# Reading a minibinder interface, one step at a time

The target is a metalloendopeptidase-like membrane protein from Actinomycetes, possibly just one domain of it. Its binding site consists of β-strands and neighboring loops that present a mixture of hydrophobic, polar and charged side chains.

Target sequence: MRFFALLLTVAIALGAPASADGERLEWPLRPRPAVMRMFDAPSPNWQPGHRGVDLAGTPGQRVYAAAPGTVVFAGELAGRPVVSVAHRGGLRTSYEPVVAAVRAGQRIDAGTMLGELQAGHAGCAAPACLHWGAMWGPASRADYVDPLGLLASTPIRLKPVR

The binder is a helical miniprotein of 83 residues.

Starting binder sequence: DERLERLDEAFDLASDVALQRGDEDSQAPKNLDAFQNLSRKLLKGEFTDADRAVARALPDSVLDHFNGLPEKDEIVDIYRRLR

All structures and binding effects here are computed rather than measured, so they may be mistaken. Each step places mutations in the parent sequence, meaning the best binder so far, and compares the variant with it.

## Step 1: D33S

What happens when an aspartate in binder helix 2 becomes a small, neutral serine?

Result: Predicted binding is essentially unchanged. Neither side chain keeps a steady contact with the target in this comparison, which may be why the charge matters little. D33 stays.

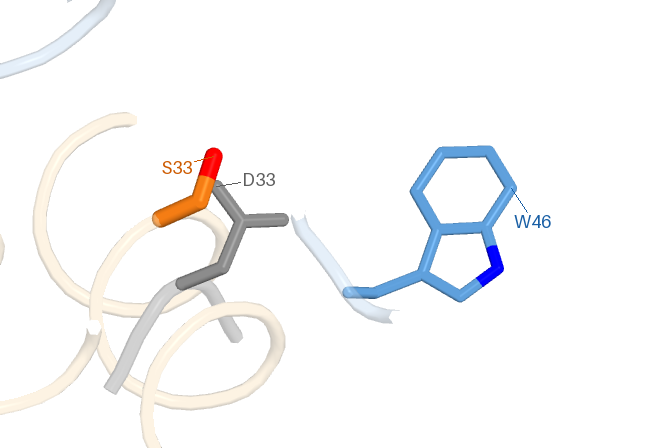
Binder mutation D33S near target W46, with the old side chain in gray, the new one in orange and target residues in blue. Only one of the repeated predictions is pictured each time, with dashes for its possible hydrogen bonds; some don't hold up in repeat predictions, and the text doesn't count them.

## Step 2: G22I

How does the binder fare with a branched, hydrophobic isoleucine replacing a glycine in helix 1?

Result: Predicted binding is improved. Glycine only grazes target G49, whereas isoleucine packs against target W46, P48 and R51. Binder L19 also gains contact with that tryptophan. The added side chain probably fills unused space beside these loop residues. G22I enters the parent sequence.

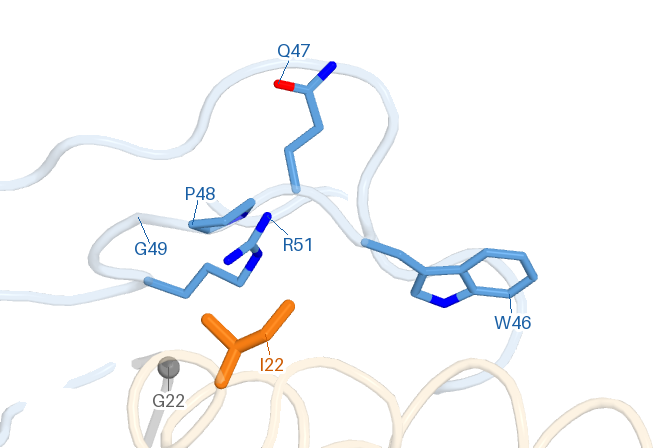
G22I beside target W46, Q47, P48, G49 and R51.

## Step 3: D16F+L69G

What follows from putting an aromatic ring in helix 1 while removing a leucine side chain from a binder loop?

Result: The variant ranks worse and is dropped. Binder D16 has a salt bridge to target R92 and a hydrogen bond to target Y144, which phenylalanine trades for packing on target L77, S94 and M135. Glycine at 69 gives up the leucine's contacts with target F73 and L77. Either change could be responsible.

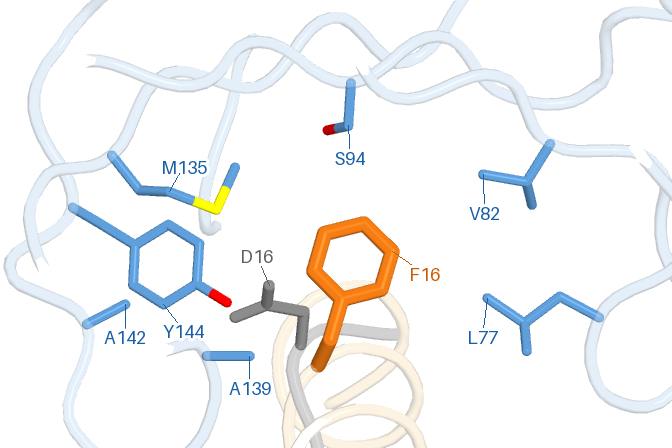
D16F among target L77, V82, S94, M135 and Y144.

## Step 4: D12E+L13S

Suppose an acid in helix 1 grows longer and the leucine next to it becomes serine. What then?

Result: Predicted binding is weaker, so the parent sequence stays. Binder position 12 rests on target A139 with either acid. At 13, leucine packs on target F73, while serine only brushes target L77. Lost hydrophobic packing is a plausible cause, though the two mutations are not separated.

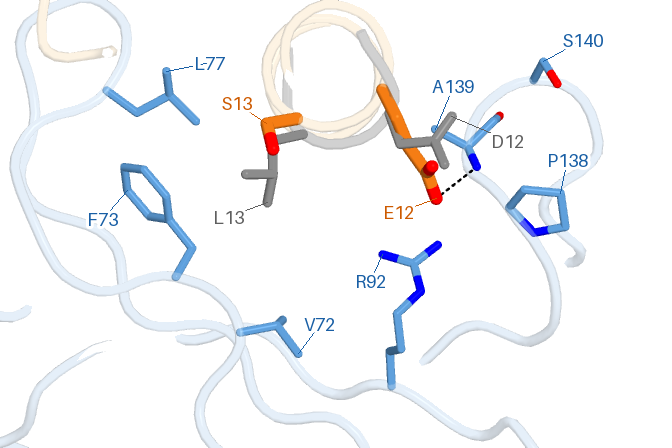
D12E+L13S near target F73, L77, R92 and A139.

## Step 5: L69W

What does a larger hydrophobic residue, tryptophan, do at binder loop position 69?

Result: The mutation is computed to be unfavorable, and L69 is retained. Leucine reaches both F73 and L77 of the target, but tryptophan keeps only F73. Its broad, rigid ring seems to fit this surface less well, so greater size need not mean more packing.

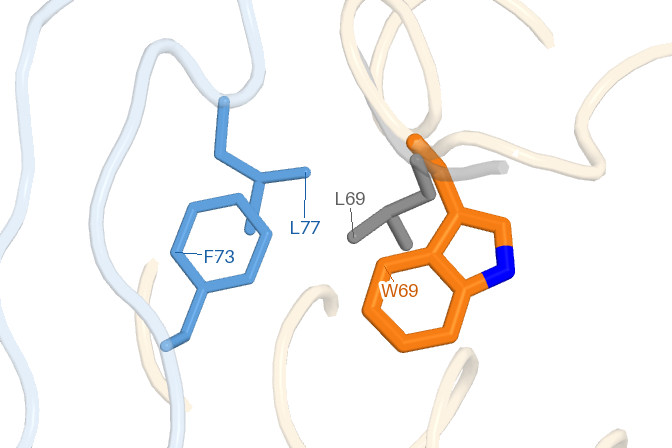
L69W beside target F73 and L77.

## Step 6: D12E+D64M

How does glutamate at 12 perform when paired with methionine in binder helix 4?

Result: The pair ranks about level with the parent sequence and is not adopted. Binder E12 shifts from packing on target A139 to packing on target P138, and hydrogen-bonds to the A139 backbone. Position 64 only skims target A78 before and after, so methionine finds little surface to cover.

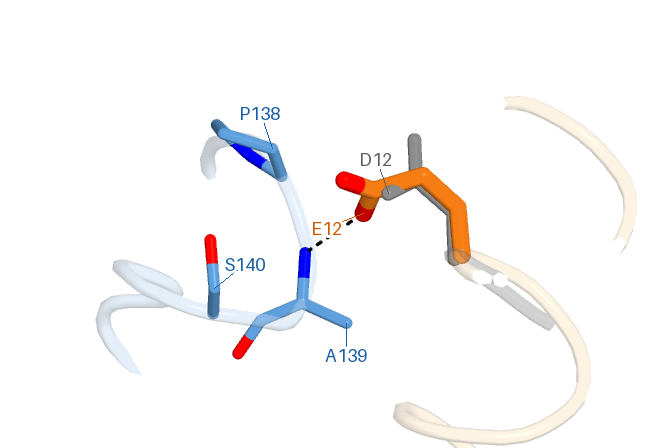
D12E next to target P138, A139 and S140.

## Step 7: D16E+K30D

What is the effect of lengthening an acid in helix 1 and reversing a charge in helix 2?

Result: This variant is inferior by the score and is set aside. Binder E16 preserves the salt bridge to target R92 and packs on target M135, but loses the hydrogen bond to target Y144. Short D30 lacks the lysine's contact with target W46, and binder D33, which lies against that ring in the parent model, also loses touch. The cost could come from either site.

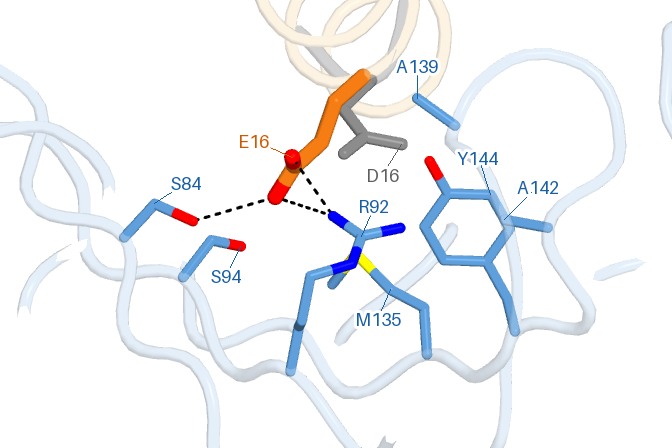
D16E near target R92, S94, M135 and Y144.

## Step 8: D23Y

How does tyrosine compare with aspartate at position 23 of binder helix 1?

Result: Predicted binding is reduced. Aspartate forms a salt bridge with target R37, while the uncharged tyrosine packs on target A122 instead. That new contact apparently cannot repay the lost charge pair. D23 remains.

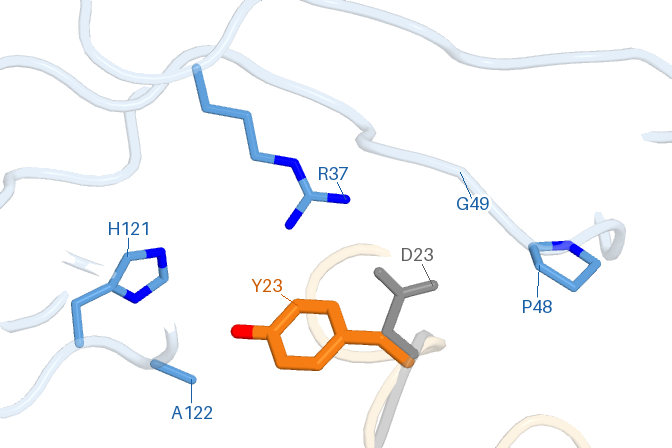
D23Y with target R37, P48, G49 and A122.

## Step 9: E24L

What if the next acid along helix 1 becomes leucine?

Result: The design ranks worse, and E24 is kept. The glutamate's salt bridge to target R80 gives way to glancing contacts with target R80 and A122. Binder R21 gains packing on target E96, seemingly too little to compensate. The arginine appears to prefer an acidic partner to a hydrophobic one.

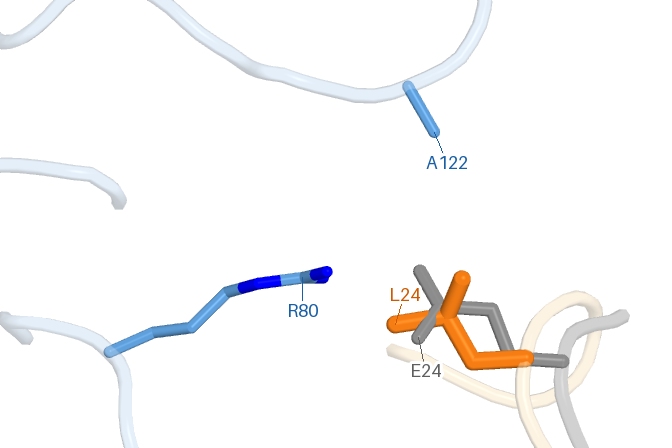
E24L near target R80 and A122.

## Step 10: D12E+N67Q

What happens when two binder side chains, in helix 1 and a loop, each gain one methylene group?

Result: Predicted binding hardly moves, and the parent sequence stands. Binder position 12 still packs on target A139. Position 67 hydrogen-bonds to target A78 backbone to backbone, a link that glutamine can make just as asparagine does.

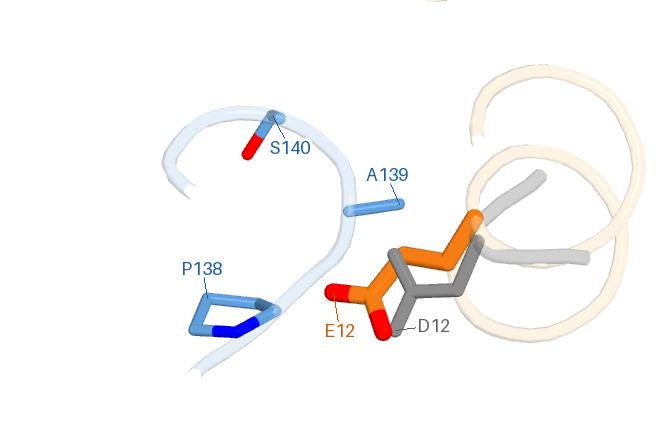
D12E alongside target P138, A139 and S140.

## Step 11: L13I+K30R

How do two conservative mutations fare, one hydrophobic in helix 1 and one basic in helix 2?

Result: Predicted binding is stronger, and both join the parent sequence. Binder I13 keeps the contact with target F73 and adds target V72, while R30 lies against target W46 as lysine does. Binder D12 also exchanges packing on target A139 for a salt bridge with target R92. Isoleucine's branching may suit the strand surface, and arginine's flat tip the tryptophan ring, but neither mutation is tested alone.

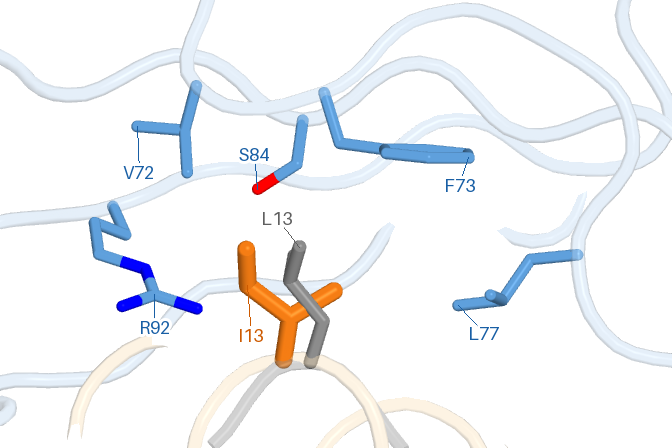
L13I near target V72, F73, L77 and R92.

## Step 12: E5R

Does reversing a charge near the start of binder helix 1 make a difference?

Result: The ranking is about the same. Neither glutamate nor arginine has a lasting contact with the target, so this position probably lies too far out to matter. E5 stays.

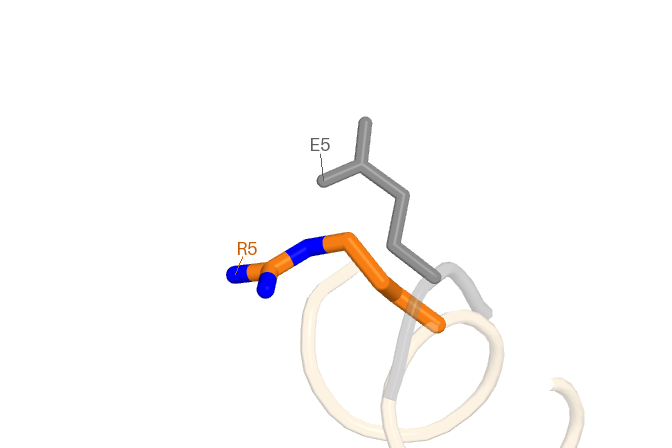
E5R, with no target residue close enough to be drawn.

## Step 13: F35L+F66L

What comes of turning two phenylalanines, in binder helices 2 and 4, into leucines?

Result: The variant is superior by the score and becomes the parent sequence. Neither phenylalanine contacts the target steadily, nor does L35, and L66 merely brushes target L77. The contacts do not explain the gain, although altered packing within the binder is one possibility.

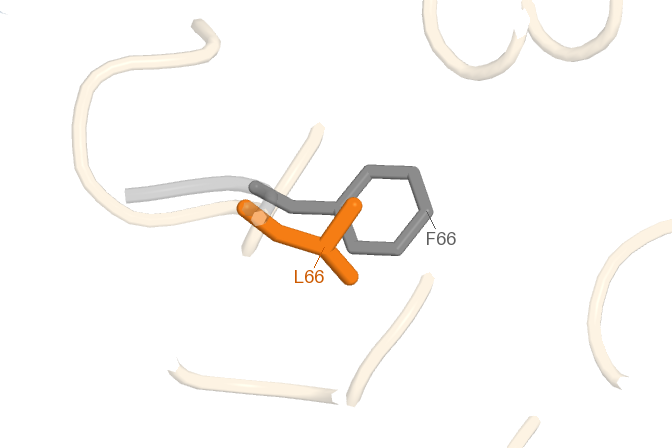
F66L, with no target residue near enough to appear.

## Step 14: L19P+I22L

How does helix 1 respond to proline at 19 together with leucine at 22?

Result: Predicted binding is far weaker, and the pair is discarded. Binder L19 packs on target N45, W46, R51, A139 and Y144, of which proline retains only R51. Position 22 goes from packing on target W46, P48 and R51 to light contact with W46, Q47 and P48.

Polar links vanish too: binder D16 to target Y144, binder Q20 to target S94, and binder D23 to target R37. Proline lacks the backbone NH that a helix uses for hydrogen bonding, so distortion could explain such widespread losses, though the share due to I22L is unknown.

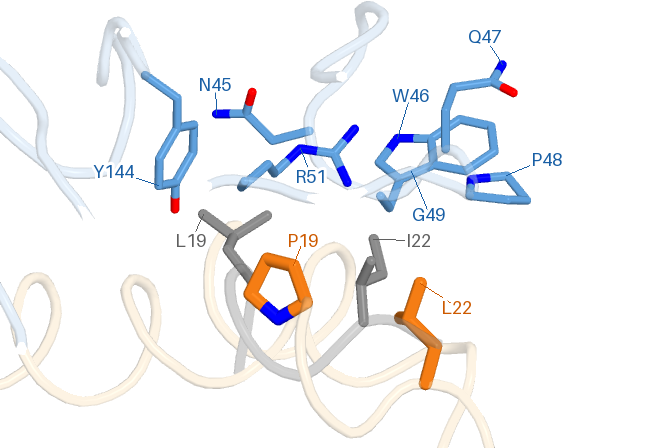
L19P+I22L beside target N45, W46, P48, R51 and Y144.

## Step 15: D23V

What does a compact hydrophobic residue, valine, do at binder position 23?

Result: This mutation is computed to be unfavorable, so D23 stays. The salt bridge to target R37 disappears, and no steady contact replaces it. Since both small valine and large tyrosine rank below aspartate, the missing negative charge is the likely common cause.

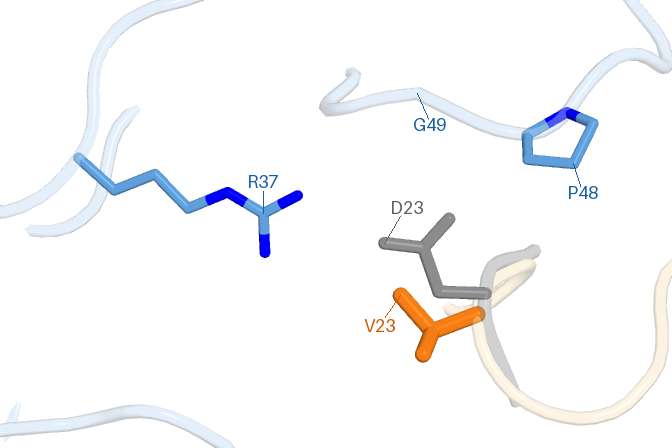
D23V near target R37, P48 and G49.

## Step 16: H65Q

What changes when a histidine in binder helix 4 becomes glutamine?

Result: Predicted binding is effectively unchanged, and H65 is retained. Both side chains only skim target L77 and A78. Elsewhere, binder D23 gains a hydrogen bond to the backbone of target G49 and binder L19 loses packing on target R51, with no evident net effect.

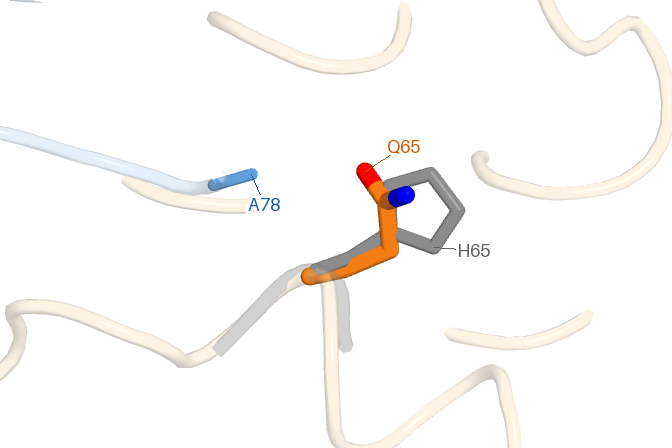
H65Q beside target A78.

## What this target wants from a binder

The best design is the one from step 13, carrying L13I+G22I+K30R+F35L+F66L. It ranks far better than the starting binder, and its interface is predicted with confidence.

Final binder sequence: DERLERLDEAFDIASDVALQRIDEDSQAPRNLDALQNLSRKLLKGEFTDADRAVARALPDSVLDHLNGLPEKDEIVDIYRRLR

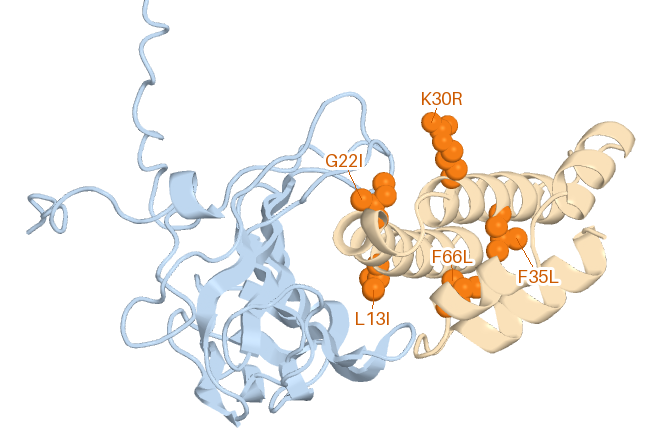
The whole final complex, with the target in pale blue, the binder in pale orange and side chains that differ from the start as orange spheres.

The predictions favor an interface carried mainly by binder helix 1, with aliphatic side chains covering two patches. Binder L19 and I22 pack around target W46 and R51, supported at W46 by binder P29, a long basic residue at 30, and D33. Binder I13, V17 and L69 cover the strand surface around target F73, L77 and V82.

They also favor acids facing the target's arginines: binder D23 at R37 and binder E24 at R80, each supported by single mutations, with binder D12 at R92 in the final model. There, binder D16 hydrogen-bonds to target Y144. Binder Q20 bonds to target S94 and H131, and binder R21 pairs with target E96, though neither is varied.

The models argue against hydrophobic replacements at binder 23 or 24 and tryptophan at 69. With less certainty, because these come in pairs, they also discourage proline at 19, serine at 13, glycine at 69, aspartate at 30 and replacing D16. Mutations at peripheral positions 5 and 65 make little difference, yet the predicted gain from F35L+F66L suggests that residues with little target contact can still matter.